Sequence variants of a minibinder against a BP74 N-terminal domain-containing protein

Target, a BP74 N-terminal domain-containing protein from Micromonosporaceae: MRTTVRAVLAAMAITAGLAASATPAAAAPVEPREGYVATIEVLRGPPEPGEEVIPNEKFRVQLIERQDIKDAFEVLRSANFTKHINGEIVRTPSRYNPGYTWHLNPYNVAFYERSMEVCDGQPSFVTADWWNEPRFCPWHGKVVKMERVSR

Starting binder: QDIDPNRYGDLRLDANPAAARLFDEFLAEVPPDSSEDDALAAFRRFSQRIDEELYGRRGRRAA

A model of the two together, with the target as the first chain:
């Protein structure tokens, strides 16, 4: 019976700790953030008359941080996508960016409204041996899909 | 145009616990199978809650 008082205090402290975790379901951000992938279409300007029409290239980026997920939904919501992705290039394949030998680092990627960097480029350029920049920031990168990755 | 809306659009969730909570409520409204239209509608509601709860009735831009 001497443990009742201590058990109550310890239980309240543990309960307070459990209560502090009362938002894990709303925060299920571990699952949704880890599982969120944005598909980005890099738009080209309209071709000049007689110019070959080249299909827009796409790539995917894993988004883990809540801020990046929020910004991606803002771009998906906005037709003029006033924010542009900018991420550190990791030169290894990722299952979240299939078809490329590289991916953007999900822990070092963000959306920026304006950039003074040269943000032209296509995903195929990043693959090329001559691409020496450590970051990729396609100026006209439109977020066209947000999806949970089932794997 | 974009300065005032963009300033509030750059709301940092890691610096604003109320905004982070509202964002987590938004995520709970958008299960993995939601259509993009439903997700965008839910995100618009989140944005309205941000304006109302953090920036007042008119928002700071309107003041």
């Amino acid at each position: 019976m001497r443990t009742t008082v201590r058990a109550v205090l310890a239980a309240m402290a543990i309960t307070a700790g459990l209560a502090a975790s009362a938002t894990p379901a709303a925060a299920a951000p571990v699952e949704p953030r880890e599982g969120y992938v944005a598909t980005i279409e890099v738009l080209r300007g309209p071709p000049e008359p007689g110019e070959e029409v080249i299909p827009n290239e796409k790539f995917r980026v894993q988004l883990i941080e809540r801020q990046d997920i929020k910004d991606a939904f803002e771009v998906l919501r906005s037709a003029n996508f006033t924010k542009h992705i900018n991420g550190e290039i990791v030169r290894t394949p990722s299952r979240y960016n299939p078809g490329y030998t590289w991916h953007l680092n999900p822990y070092n990627v963000a959306f920026y409204e304006r950039s003074m960097e040269v943000c032209d480029g296509q995903p195929s350029f990043v693959t090329a041996d001559w691409w020496n920049e450590p970051r990729f920031c396609p100026w006209h990168g439109k977020v066209v899909k947000m999806e949970r990755v089932s794997r | 145009q974009d300065i005032d809306p963009n300033r509030y659009g750059d709301l940092r969730l890691d610096a604003n616990p109320a905004a982070a909570r509202l964002f987590d409520e938004f995520l709970a409204e958008v299960p993995p199978d939601s259509s993009e239209d439903d997700a965008l509608a839910a995100f618009r509601r989140f944005s309205q809650r941000i304006d109302e709860e953090l920036y007042g009735r008119r928002g700071r831009r309107a003041a």

All structures are predicted, and each effect comes from comparing modelled interfaces rather than from measurement.

Variant 1. The binder receives D24A and E36D. D24, in its first helix, forms a salt bridge with target R66; E36, in its second, grazes target L76, V144, K145 and M146. Predicted affinity is lower, and the starting sequence remains the parent. The binder cannot be placed reliably. Losing the salt bridge may contribute, but the swaps are not separated.

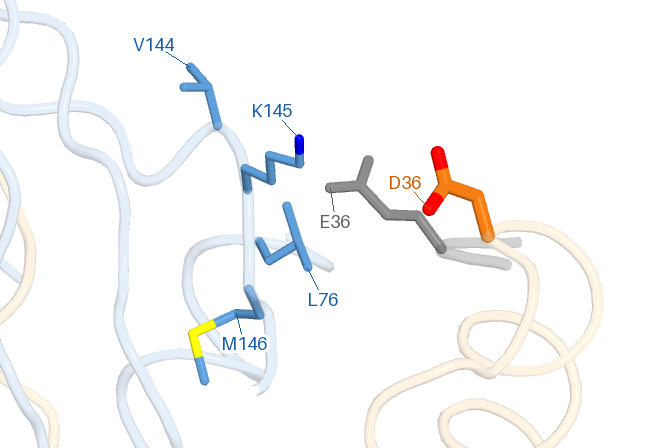
E36D on the parent pose near target L76, V144, K145 and M146, with the old side chain gray, the new one orange and target residues blue. In every panel, a dashed line is a polar contact in that particular model; some don't hold up in repeat predictions, and the text doesn't count them.

Variant 2. F23S and F43D replace an aromatic residue in each binder helix. F23 rests against target R66, I69 and K70, and F43 against K70, F73, E74 and R77. The pair is predicted to be deleterious and is dropped. No dependable pose emerges, probably because small polar side chains cannot replace the rings' broad nonpolar packing.

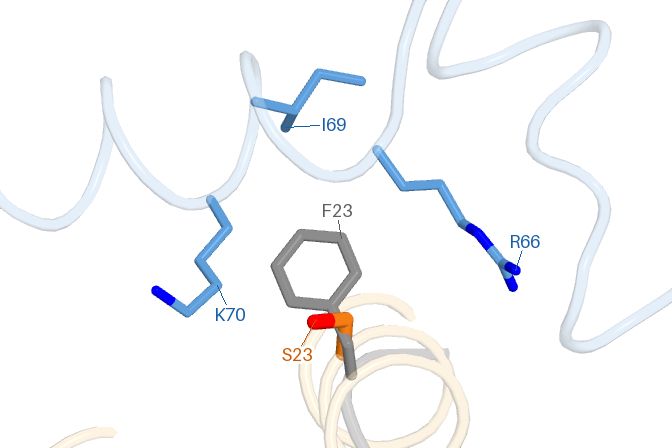
F23S on the parent pose, with target R66, I69 and K70.

Variant 3. E36D is paired with A39V in the second helix, where binder A39 touches target F73. The calculation disfavors the variant, leaving the parent unchanged. Placement is again uncertain. E36D is shared with variant 1, which makes it suspect without establishing its role.

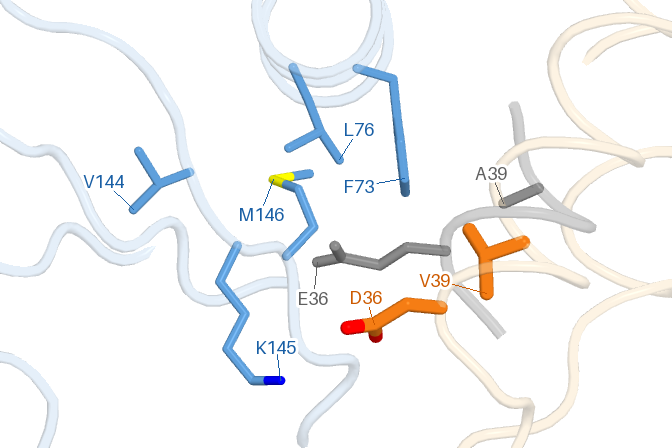
E36D and A39V, with target F73, L76 and K145.

Variant 4. F23E and A39T alter the binder residues facing target R66, I69 and K70, and target F73, respectively. This variant is expected to be a weaker binder and is set aside. Its binding mode is unresolved. Glutamate might complement the nearby positive charges, but probably covers I69 and the arginine and lysine stems poorly.

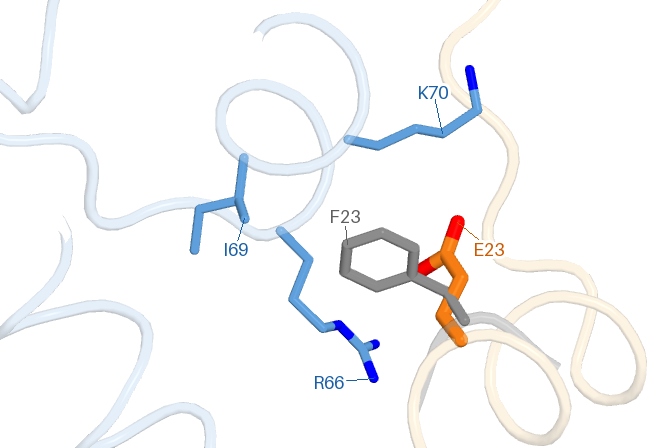
F23E on the parent pose, with target R66, I69 and K70.

Variant 5. A39T, beside target F73, accompanies R44N, at a second-helix position without persistent target contact. The modelled interface improves, and this becomes the parent sequence. T39 still meets F73, while N44 hydrogen-bonds to target R77, plausibly a better partner for an amide than for another arginine. Neither swap is isolated, but tolerance of T39 points toward F23E as the problem in variant 4.

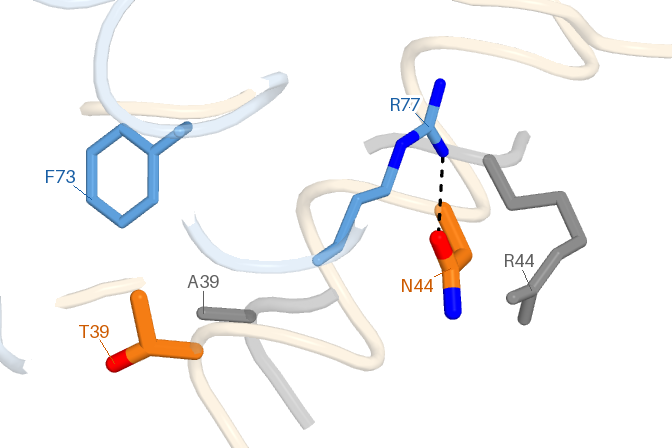
A39T and R44N, with target F73 and R77.

Variant 6. F43Y adds a hydroxyl to the binder ring nestled among target K70, F73, E74 and R77. Predicted affinity is much lower, so F43 stays. Tyrosine keeps those neighbors and hydrogen-bonds to E74 and the K70 backbone, but the binder shifts, with its E36 now against target K145. Accommodating the hydroxyl may cost more than the new bonds return.

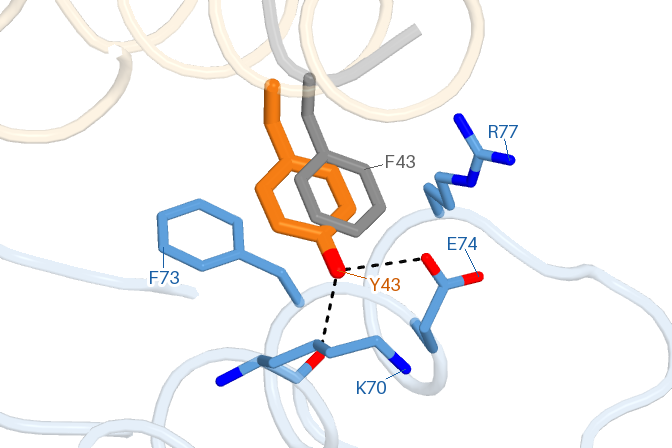
F43Y, with target K70, F73, E74 and R77.

Variant 7. Y8F removes a hydroxyl in the binder's N-terminal loop, where Y8 has no consistent target partner. The swap is predicted to be beneficial and is carried forward. F8 lies against target K70 and E74 and makes a backbone hydrogen bond to K70. The less polar ring may let the loop settle closer.

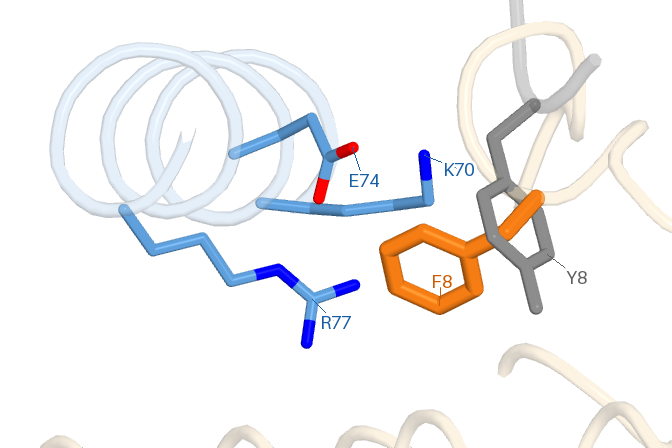
Y8F, with target K70, E74 and R77.

Variant 8. L11V changes a loop residue with a backbone hydrogen bond to target Q67, and F46Y a second-helix residue touching target K70. The modelled interface deteriorates sharply, and the parent is kept. In a displaced pose, V11 makes its backbone bond to K70 instead, and Y46 only brushes K70. Binder F8 loses K70, and G9 its backbone bond to target K83, suggesting a disturbed loop.

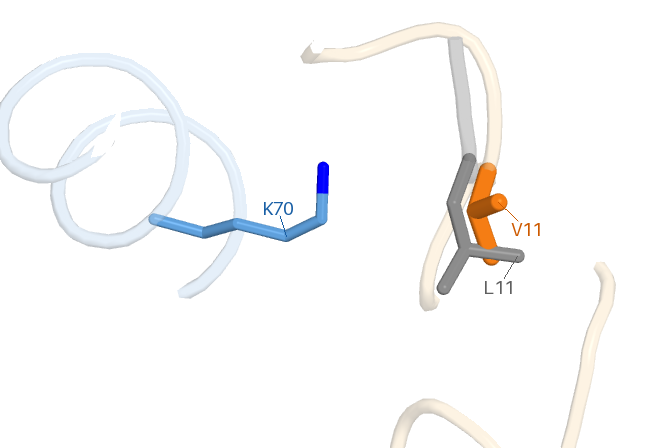
L11V, with target K70.

Variant 9. S47L and I50L lie in the second helix, where S47 hydrogen-bonds to target R77 and I50 makes no lasting contact. Predicted affinity is higher, and both swaps join the parent sequence. Neither leucine engages the target steadily. Binder P5 now packs against target E74, R77 and S78, while F8 loses its packing on K70 and E74, and F43 its packing on K70. The benefit seems indirect, perhaps through helix stabilization or loop repositioning.

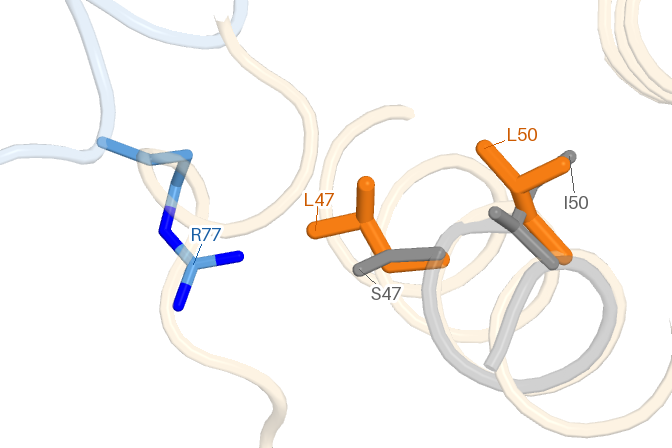
S47L and I50L, with target R77.

Variant 10. N6D, D10P, D24E and L40N are combined. Binder N6 hydrogen-bonds to target S78 and the N80 backbone, D10 sits near the like-charged target E113, D24 pairs with target R66, and L40 covers target F73 and R77. The calculation strongly disfavors the set, and none is retained. No reliable pose results; lost hydrogen bonding, a constrained loop or poorer packing could each contribute.

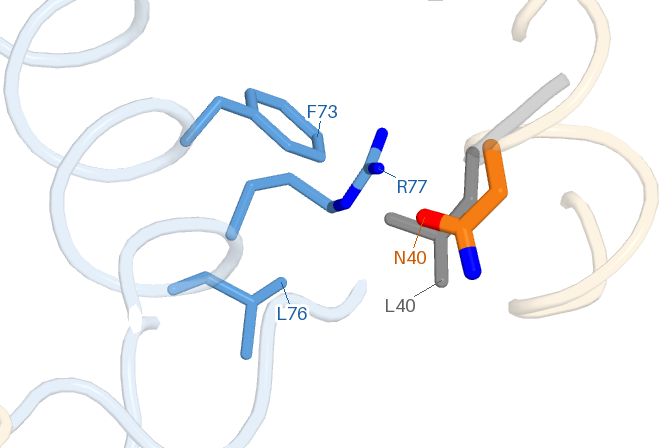
L40N on the parent pose, with target F73, L76 and R77.

Variant 11. L11V is combined with A20S. Binder L11 now makes backbone hydrogen bonds to target Q67 and K70, while A20, in the first helix, grazes target R66. The pair is predicted to be neutral and is not adopted. V11 keeps only the K70 bond, S20 gains side-chain and backbone bonds with R66, and binder P32 leaves target S150. These changes may cancel, or each may matter little.

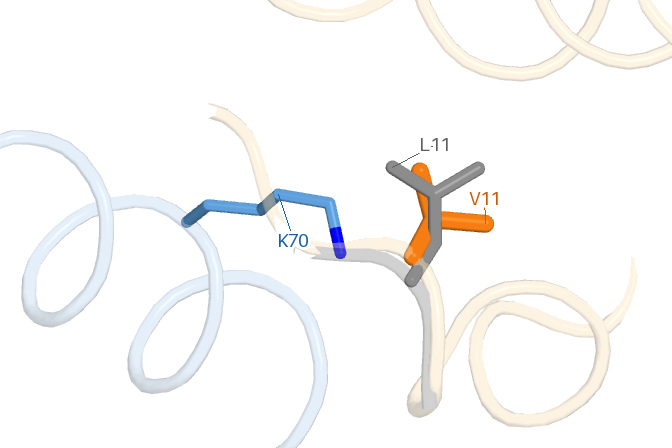
L11V, with the old binder laid onto the new pose beside target K70.

Variant 12. L11V is made alone, at the position bonded through the backbone to target Q67 and K70. Predicted affinity is essentially unchanged, and leucine stays. Only the K70 bond persists, so the Q67 bond appears dispensable here. The large decline in variant 8 may therefore reflect F46Y, the combination or that earlier parent.

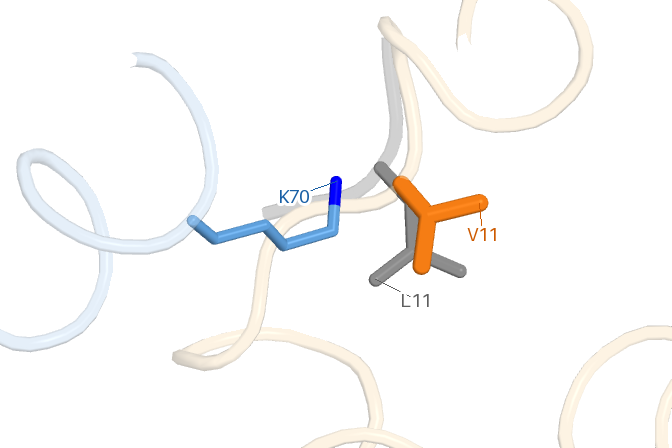
L11V, with target K70.

Variant 13. The swaps are A15R, A20S, F46Y and R57P. Binder A20 lightly touches target R66; A15 and R57, in loops, and now F46 lack steady contacts. The variant is expected to be a stronger binder and becomes the parent sequence. S20 hydrogen-bonds to R66 and Y46 skims target K70, while R15 and P57 stay unengaged. Binder I3 gains a backbone bond to target R77, and D10 a salt bridge to target K83. Backbone bonds from F8 and G9 disappear, as does D24's packing on R66. Loop rearrangement may explain the gain, and F46Y is evidently tolerated in this setting.

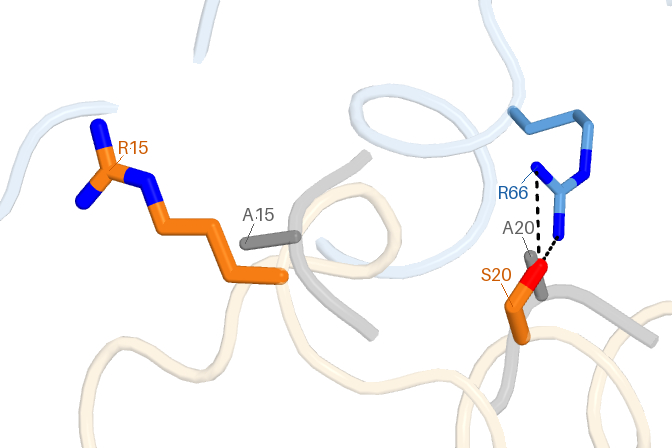
A20S and A15R, with target R66.

Variant 14. D10G removes the binder side chain that pairs with target K83 and rests against E113. The modelled interface deteriorates greatly, so aspartate is kept. G10 scarcely reaches E113, and I3 loses its bond to target R77, although G9 regains its bond to K83. The lost salt bridge and added flexibility probably outweigh any relief of repulsion from E113.

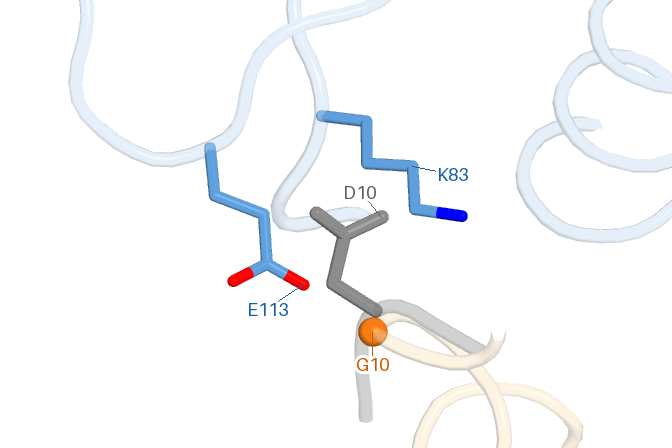
D10G, with target K83 and E113.

Variant 15. S20A reverts the binder serine that hydrogen-bonds to target R66. The calculation shows no real preference, and S20 remains. Alanine makes only glancing contact, while binder D24 resumes packing against R66. The serine's bonds thus seem to add little, suggesting that the other swaps account for the gain in variant 13.

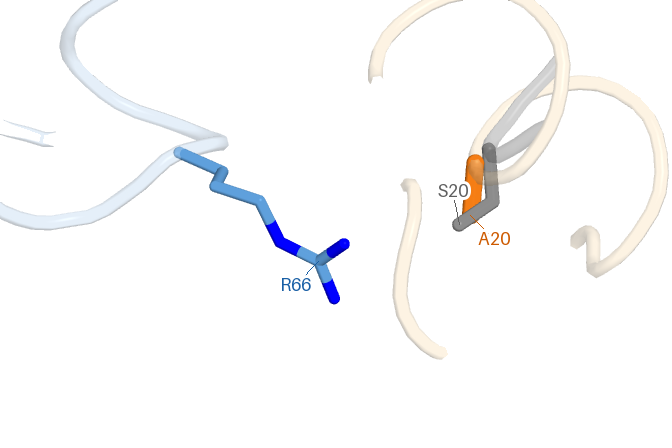
S20A, with target R66.

Variant 16. Q1A changes the unengaged binder N-terminus, and N44E the residue that hydrogen-bonds and packs with target R77. Predicted affinity is lower, and the parent stands. E44 forms a salt bridge with R77, which A1 just reaches. Binder F8 and G9 recover their backbone bonds to target K70 and K83, but D10 loses its K83 salt bridge. That exchange may be unfavorable, though neither swap can be singled out.

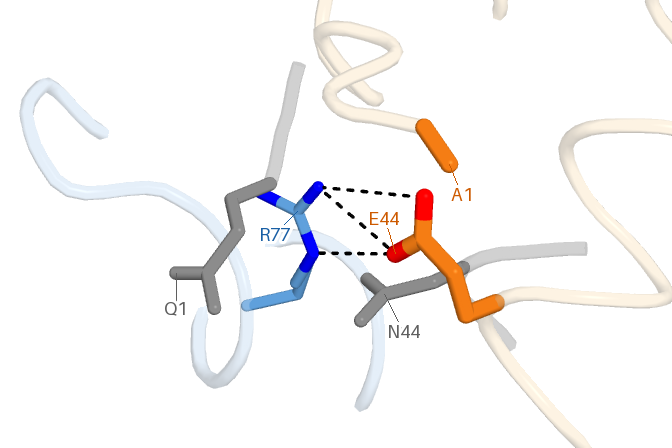
N44E and Q1A, with target R77.

Variant 13 is the best design overall, carrying Y8F, A15R, A20S, A39T, R44N, F46Y, S47L, I50L and R57P. Its interface is confidently modelled and predicted to be far better than the starting one.

Final binder: QDIDPNRFGDLRLDRNPAASRLFDEFLAEVPPDSSEDDTLAAFNRYLQRLDEELYGPRGRRAA

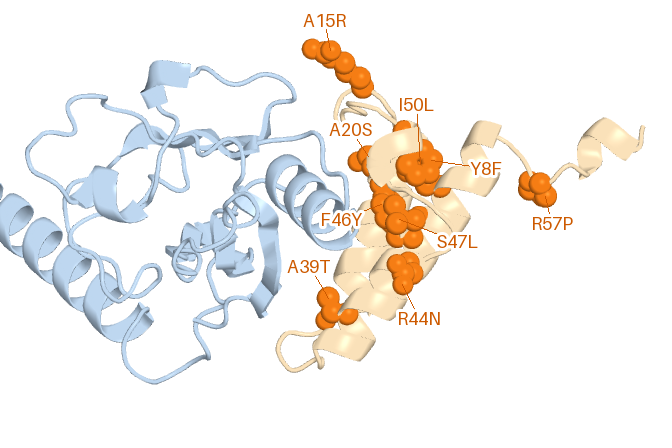
The final complex, with the target pale blue, the binder pale orange and side chains differing from the start as orange spheres.

The predictions favor nonpolar coverage of the target helix from R66 to R77, with phenylalanine at binder positions 23 and 43. Binder L13, F26, T39 and L40 extend this packing, although their individual contributions are untested. Around it, the favored design places acidic binder D10 against target K83 and D24 against R66, with neutral N44 at R77. The binder's N-terminal loop adds hydrogen bonds through I3, N6, L11 and L13, and does better with phenylalanine than tyrosine at position 8. Position 11 accepts leucine or valine in the later parent, and position 20 alanine or serine.

The calculations argue against tyrosine at 43, glycine at 10 and, from combined swaps only, small polar or acidic replacements for F23 and F43. An added hydrogen bond or salt bridge does not by itself predict stronger binding, particularly when the pose or loop moves with it.